Q: The starting design is a 94-residue minibinder against a toxin Cry1Ac domain D-VI-related protein from Enterococcus hirae.

The target, possibly a single domain of that protein: MTVNAAQQVTVSDSTVRNAVEAVNNLFTDNTYTTLSPNTTTETIKEARTLILKAVGKCDIVHLSNLCKKAESLLLESTNSVDSAVLNAVEAVNNLFTDNT

The starting binder: SATMDAYLAEFENDLKANPGEVKTPIQKVSGKMRDEILGMSSATVKQASVREFAQRAKKIAGDNPKVSADNKAYVKAIAKALAELDLEEIEDNS

The two are predicted to dock like this:
């Protein structure tokens, strides 16, 4: 006999499903190596909000790591397309960073 | 908050009673904290609360000498994941 309906509903719970879908939608496929063309800082933030709602219902470590990977890939994409802007931002950040 | 203090005390007591089991206690109190946080009025308050809970939960496990290194690493990973759920933008200020 399969897991009772309450547990299956919990596993397919819209809260957990929404978090997983939002994270998966950040990427083109389940290798999590390439961002979907629609991925922005806003979609990553939305995914993090949905993961927050799923806290305690699933293992959020993997989902959180994927969001962080998406952020890194987005930064790479921005750097390759608009490196002059990124260099200016980094120069400003260096001005705010105290030396030892 | 008094509610966060109570949940973290529950977590600490669970770890003292059974330092070999961190997954069930941390998931339980994280779920209670999530319910509390989702009821808060602003993203800034939610972000601060998630981060504070994560830091304190990590410290509780890290400070308990009877909790194994593997179990401390698990709680640290949960705490890091919770802190990375930071919804970021504390409003566009100034």
């Amino acid at each position: 006999m399969t897991v009772n309906a309450a547990q299956q509903v919990t596993v397919s719970d819209s809260t957990v499903r929404n978090a997983v879908e939002a994270v998966n939608n950040l990427f083109t496929d389940n290798t999590y190596t390439t961002l979907s063309p629609n991925t922005t800082t806003e979609t990553i933030k939305e995914a993090r909000t949905l993961i927050l709602k799923a806290v305690g219902k699933c293992d959020i470590v993997h989902l959180s790591n994927l969001c962080k990977k998406a952020e890194s890939l987005l930064l790479e994409s921005t750097n390759s397309v608009d490196s002059a802007v990124l260099n200016a931002v980094e120069a400003v950040n260096n001005l705010f960073t105290d030396n030892t | 908050s008094a509610t966060m203090d109570a949940y973290l005390a529950e977590f600490e007591n669970d770890l003292k009673a059974n330092p070999g089991e961190v997954k069930t206690p941390i998931q339980k109190v994280s779920g209670k904290m999530r319910d509390e946080i989702l009821g808060m009025s602003s993203a800034t308050v939610k972000q601060a609360s998630v981060r504070e809970f994560a830091q304190r939960a990590k410290k509780i496990a890290g400070d308990n000498p009877k909790v194994s290194a593997d179990n401390k690493a698990y709680v640290k990973a949960i705490a890091k994941a919770l802190a990375e759920l930071d919804l970021e933008e504390i409003e566009d200020n100034s």

How does it sit on the target?

A: The predictions give it no reliable placement, so its contacts are uncertain. Every structure and binding outcome here is computed rather than measured.

Q: What does Q27K+E84Y do, in the binder's second and fourth helices?

A: Predicted binding is weaker. The pair adds a positive charge and replaces an acid with an aromatic ring, but neither substitution can be blamed individually.

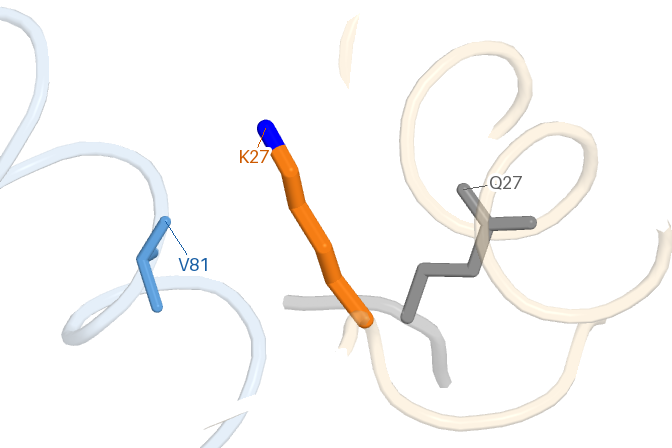
Q27K near target V81, with the old binder laid onto the new pose, the old side chain gray, the new one orange and target residues blue. Here and below, any dashes link polar atoms that lie close in one sampled model; some don't hold up in repeat predictions, and the text doesn't count them.

Q: And I37T, in the second helix?

A: Predicted binding is about the same, so the start remains the best design so far. A smaller, more polar side chain seems tolerated, though the placement stays uncertain.

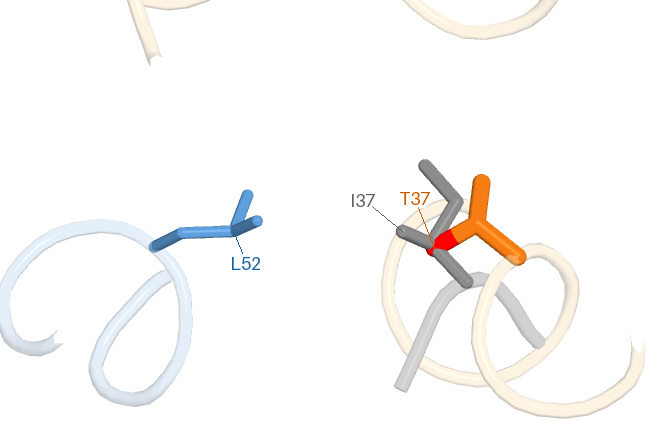
I37T with target L52.

Q: What about its neighbor, with L38K?

A: This variant is predicted to bind more weakly. Lysine puts a charge where a hydrophobic side chain was, but there are no dependable contacts to explain the result.

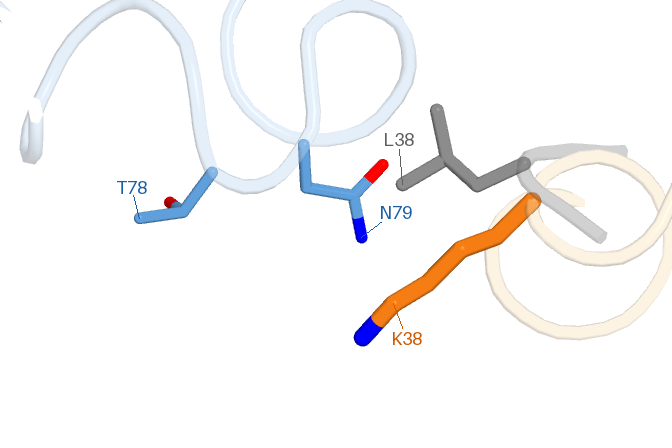
L38K with target T78 and N79, the old binder overlaid on the new pose.

Q: How does R34D+L87H fare, in the second and fourth helices?

A: It gives weaker predicted binding. One substitution reverses a charge and the other replaces leucine with a polar ring. With the pose unsettled, the cause is unclear.

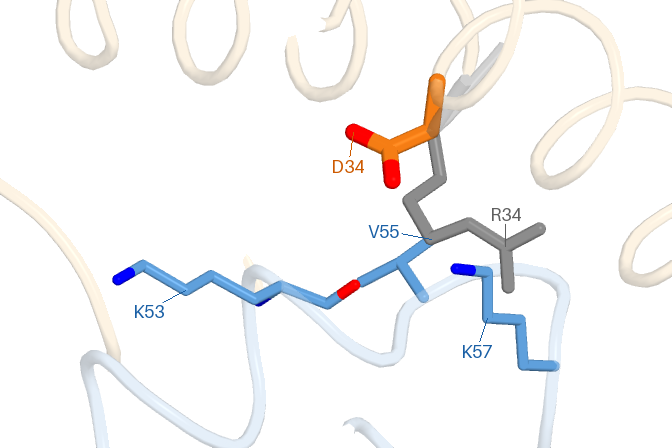
R34D with target K53, V55 and K57, the old binder overlaid on the new pose.

Q: And R34L+L82Y, in the same helices?

A: Predicted binding is weaker, again without a reliable pose. Both pairs remove binder R34, which hints that the arginine is useful, although neither isolates it.

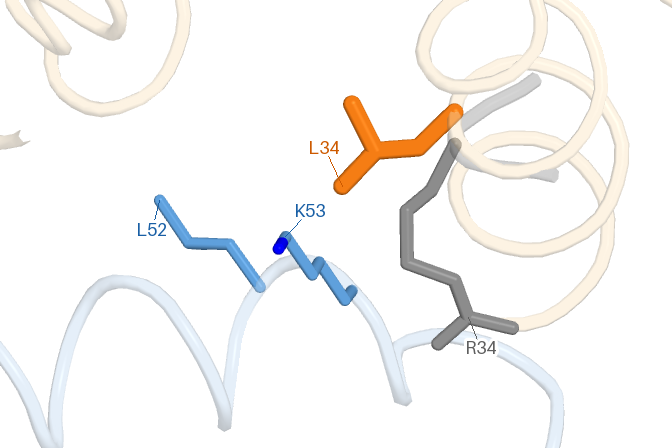
R34L with target L52 and K53, the old binder overlaid on the new pose.

Q: What happens with K23R+I78T, also in the second and fourth helices?

A: Predicted binding is stronger, and this becomes the best design so far. The binder now has a defined placement, yet its R23 makes no consistent target contact and its T78 only grazes target V61. Those contacts do not explain the gain, and the credit belongs to the pair.

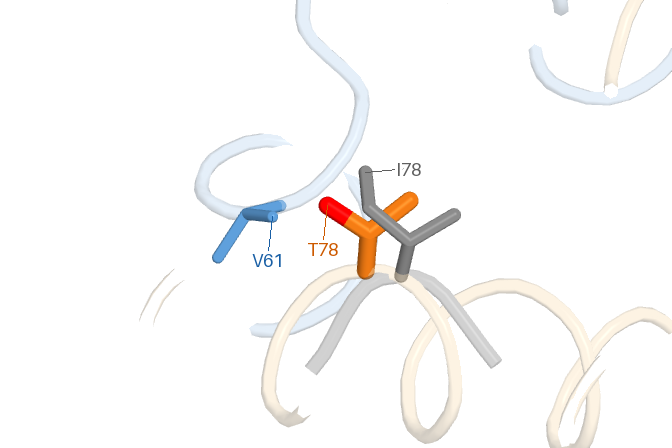
I78T with target V61.

Q: In that design, binder Q27 rests against target loop residues G56 and C58. What does Q27G do?

A: The variant is predicted to bind far more weakly and loses its defined placement. Glycine removes the side chain that meets the loop and also tends to destabilize helices. Either effect could contribute.

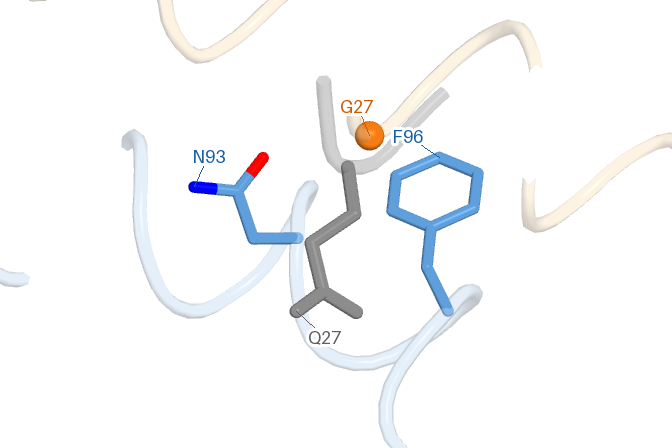
Q27G with target N93 and F96, the old binder overlaid on the new pose.

Q: Binder E89, in the fourth helix, just brushes target K45. What about E89Y?

A: It is predicted to bind more tightly and is carried forward. Y89 lies against target K45, and the pose shifts. Binder R34 gains a hydrogen bond to the backbone of target L52, while R51 and A54 in the binder's third helix meet target L95 and F96, respectively. The ring probably offers lysine's hydrocarbon chain a broader surface, though the repositioning may matter as much.

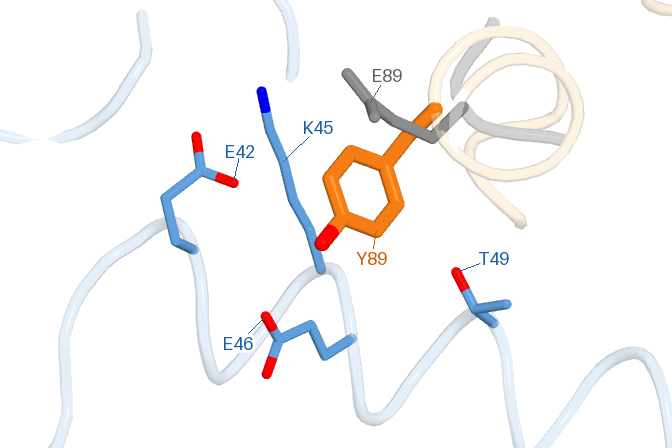
E89Y with target E42, K45, E46 and T49, the old binder overlaid on the new pose.

Q: Binder K76 leans on target F96 and hydrogen-bonds to its backbone. How does K76I compare?

A: Predicted binding is essentially unchanged, so lysine stays. Isoleucine keeps the F96 packing without the hydrogen bond. Elsewhere, binder D86 meets target A88 and binder Y89 bonds to target D82, while binder E84 loses its bond to target S64. These changes may offset one another.

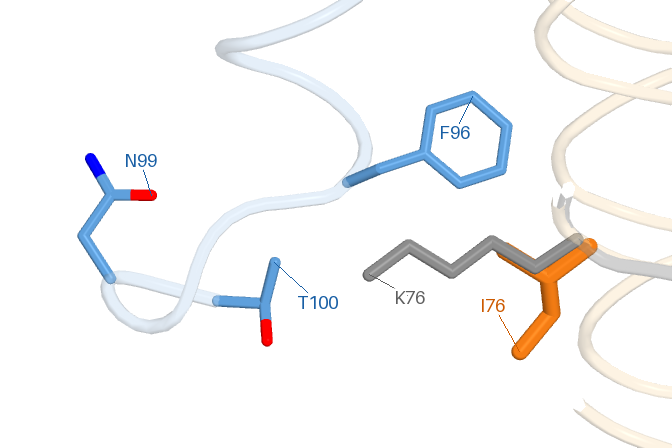
K76I with target F96, N99 and T100.

Q: Binder L85 nestles against R48, I51 and L52 on a target helix. What does L85I do?

A: Predicted binding weakens. Isoleucine retains only the L52 contact. It is just as large and similarly hydrophobic, but branches closer to the backbone, so this patch appears to need leucine's shape.

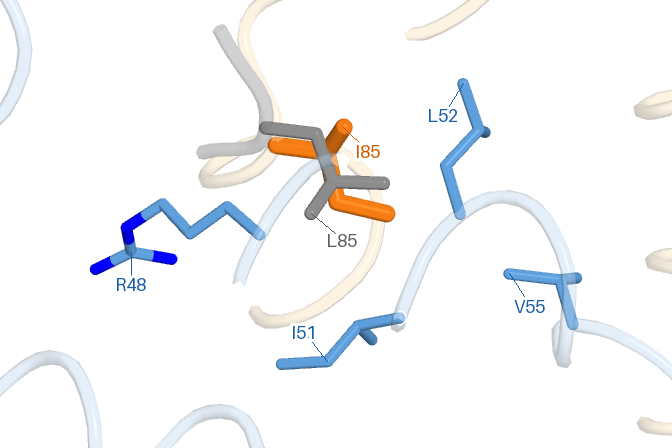
L85I with target R48, I51, L52 and V55.

Q: Binder R51 lies against target L95. And R51E?

A: Predicted binding is far weaker, and the placement becomes uncertain. Arginine's long chain can cover a hydrophobic neighbor while leaving its charge exposed. The shorter glutamate may do that poorly, and the reversed charge may also count.

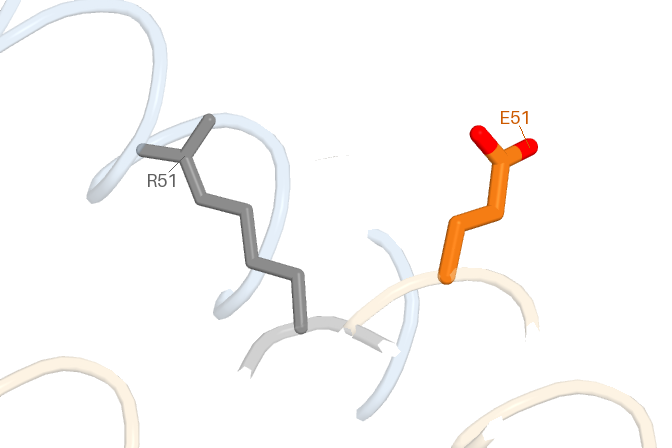
R51E, with the old binder overlaid on the new pose and no target residue close enough to draw.

Q: Binder E84 forms a salt bridge with target K68, hydrogen-bonds to S64 and touches V92. Binder I90 contacts target T49 and L52. What about E84W+I90Y?

A: The pair is predicted to bind more weakly. W84 lies against target R48, K68 and E71, with a backbone hydrogen bond to R48, and Y90 meets target E71. Losing the salt bridge or the isoleucine's packing could outweigh what the large rings add.

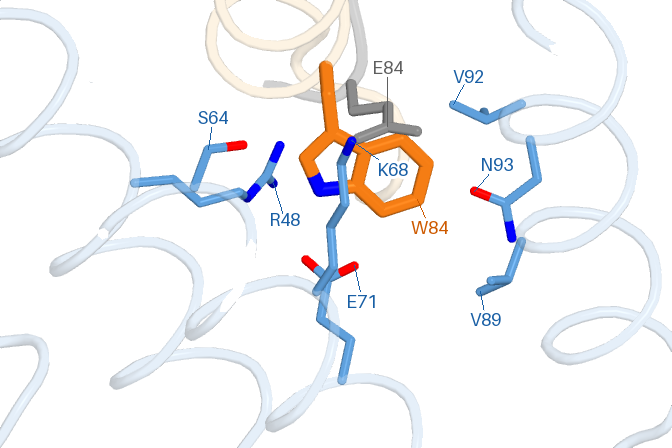
E84W with target residues including R48, S64, K68, E71 and V92.

Q: What if that glutamate, with its links to target S64 and K68, changes alone, as E84I?

A: The result is weaker predicted binding. I84 contacts target V89 and V92 but cannot make those polar links. The pose shifts, bringing binder E88 near the like-charged target D82. Binder R34 loses its bonds to the backbone of target K53 and V55, as does binder K76 with F96. Every variant replacing E84 fares worse, consistent with a preference for the acid, though only this one isolates the position.

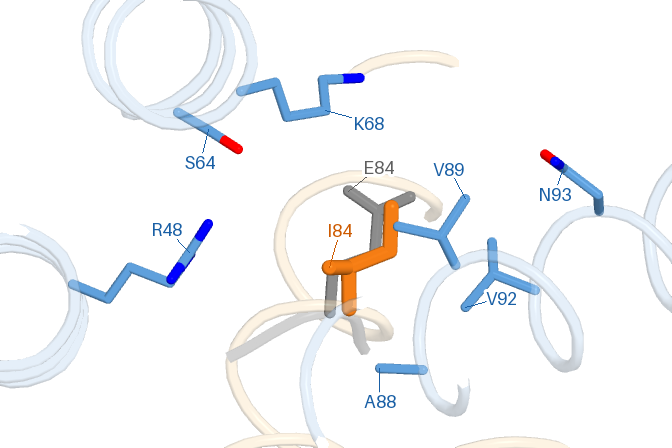
E84I with target residues including S64, K68, V89 and V92.

Q: Binder Y74 hydrogen-bonds to target D59, and binder A81 sits against target I60. How does Y74H+A81D fare?

A: It is predicted to bind more weakly. D81 keeps I60, adds target S64 and forms a salt bridge with target K68, but H74 scarcely reaches D59. The pose moves, and binder R51, A54 and K76 lose interactions with target L95 and F96. The new salt bridge apparently cannot repay those losses, whichever substitution causes them.

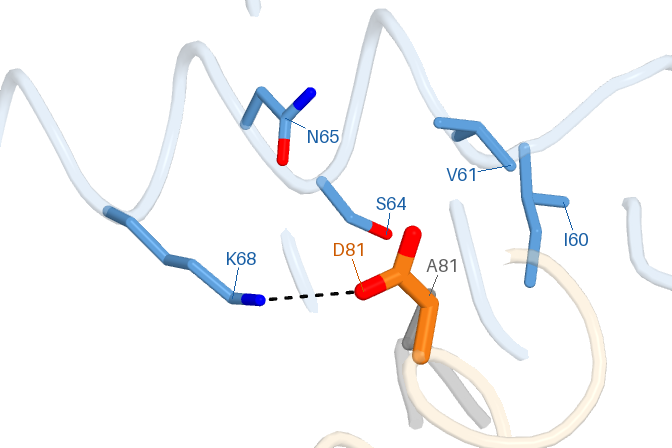
A81D with target I60, V61, S64, N65 and K68.

Q: Binder K80 contacts target F96 and hydrogen-bonds to N93, but sits near the target's positive K68. What does K80L do?

A: Predicted binding is weaker. Leucine removes the charge conflict but finds no lasting target contact. Binder K76 also loses its bond to target F96, and binder E84 leaves target V92. Lysine's reach seems worth more than the repulsion costs.

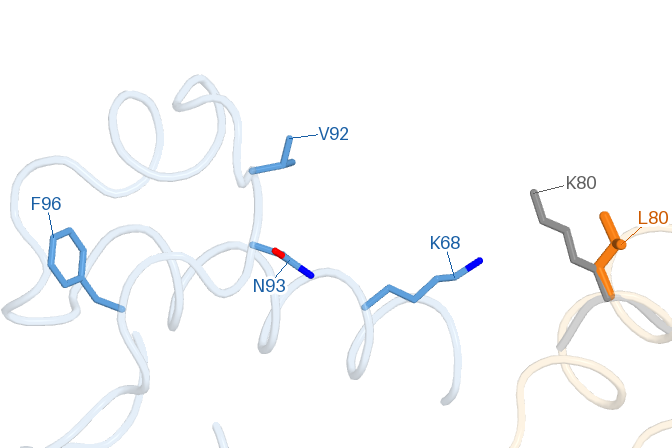
K80L with target K68, V92, N93 and F96.

Q: Back at binder Q27, against target G56 and C58, what about Q27T?

A: This variant is predicted to bind far more weakly, with no dependable pose. Threonine is polar like glutamine but, like glycine, is shorter and less suited to a helix. Both results suggest that the position needs reach, helix stability or both.

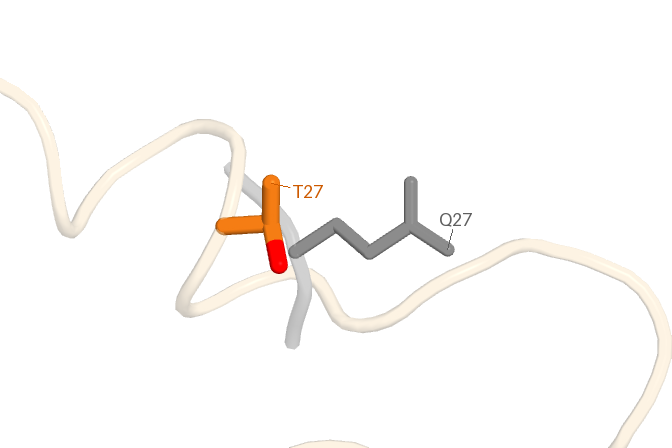
Q27T, with the old binder overlaid on the new pose and no target residue close enough to draw.

Q: Binder D86 makes only glancing contact with target K45. What happens with D86A?

A: Predicted binding is far stronger, making this the best design so far. A86 itself only skims target L52. Elsewhere, binder E88 gains a salt bridge with target R48, binder T78 meets target I60, and binder E84 meets target V89. Binder K80 is no longer close to target K68, although its bond to N93 goes, as does binder K76's bond to F96. Alanine favors helices and removes a charge from an acidic stretch, so it may help the whole fourth helix settle against the target.

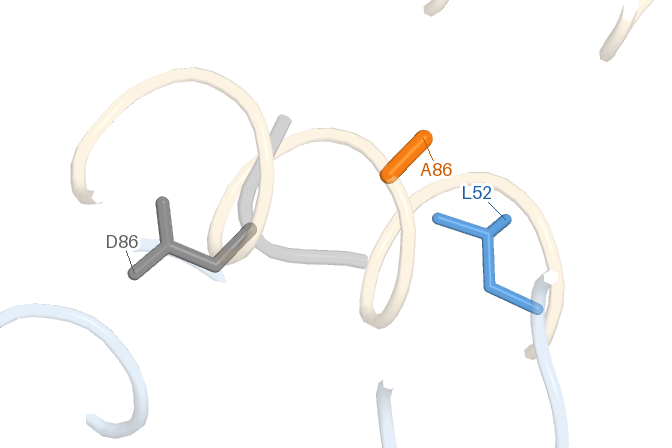
D86A with target L52, the old binder overlaid on the new pose.

Q: Binder R34 lies on target L52 and V55 and hydrogen-bonds to the backbone of L52, K53 and V55. How does R34K compare?

A: There is little change in predicted binding, and arginine stays. Lysine keeps the packing and the K53 bond, while binder L38 gains contact with target L52. A long, positive hydrogen-bond donor appears sufficient, even without arginine's full network.

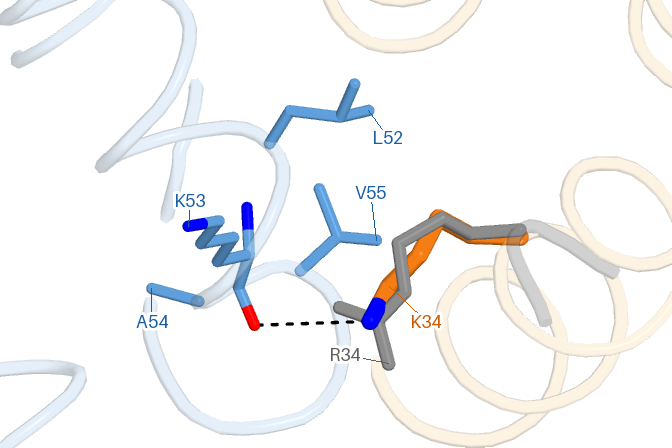
R34K with target L52, K53, A54 and V55.

Q: Binder K58, in the third helix, touches target F96 and bonds to the backbone of N99. And K58V?

A: Predicted binding stays about level, so the substitution is not kept. Valine still meets F96 but loses the hydrogen bond. As at binder position 76, covering the phenylalanine may matter more than bonding to the nearby backbone.

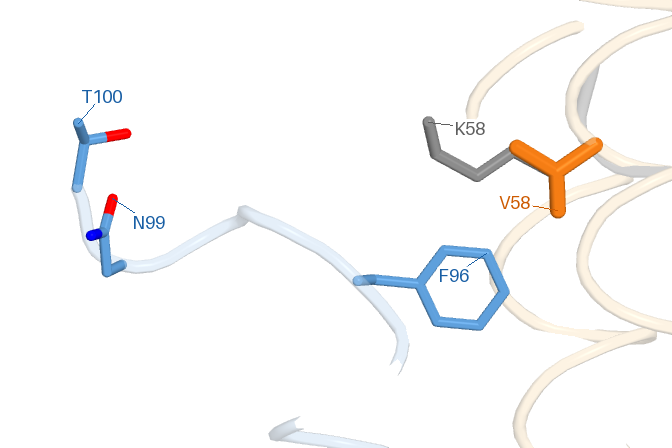
K58V with target F96, N99 and T100.

Q: Which design ranks best overall?

A: The one carrying K23R+I78T+D86A+E89Y. It has a confidently modelled interface and is predicted to bind far more tightly than the start.

Its sequence: SATMDAYLAEFENDLKANPGEVRTPIQKVSGKMRDEILGMSSATVKQASVREFAQRAKKIAGDNPKVSADNKAYVKATAKALAELALEYIEDNS

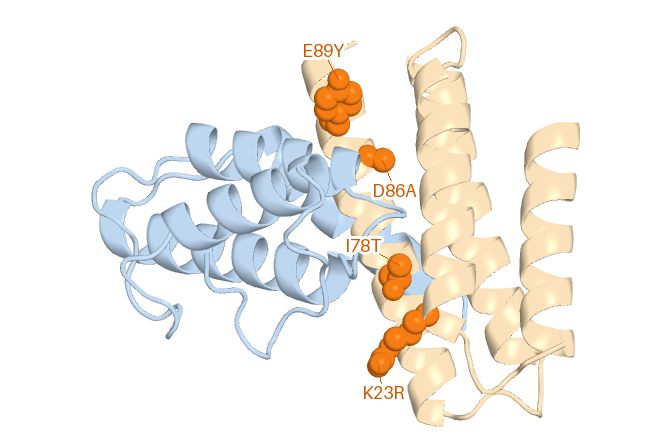
The final complex, with the target pale blue, the binder pale orange and side chains that differ from the start as orange spheres.

Q: What does this target want from a binder?

A: The predictions favor a fourth helix that combines fitted hydrophobic packing with complementary charges. In the final design, binder L85 fits against target R48, I51 and L52, binder Y89 covers target T49 and L52, and the small binder residues T78 and A81 meet target I60. Binder E84, E88 and D92 pair with target K68, R48 and K45, respectively, and binder Y74 bonds to target D59. Alanine is favored over aspartate at binder position 86, despite making little contact.

On the second helix, the predictions favor glutamine at 27 against the target loop, and arginine or lysine at 34 to reach the target backbone around K53. Long side chains at binder R51 and K80 cover target L95 and F96, while binder positions 58 and 76 tolerate branched hydrophobic residues that keep touching F96.

They disfavor shortening binder Q27, reversing the charge of R51, replacing K80 or E84 with hydrophobic residues, and changing the branching of L85. A new local contact can accompany weaker predicted binding when contacts elsewhere are lost, so each substitution needs judging across the whole interface.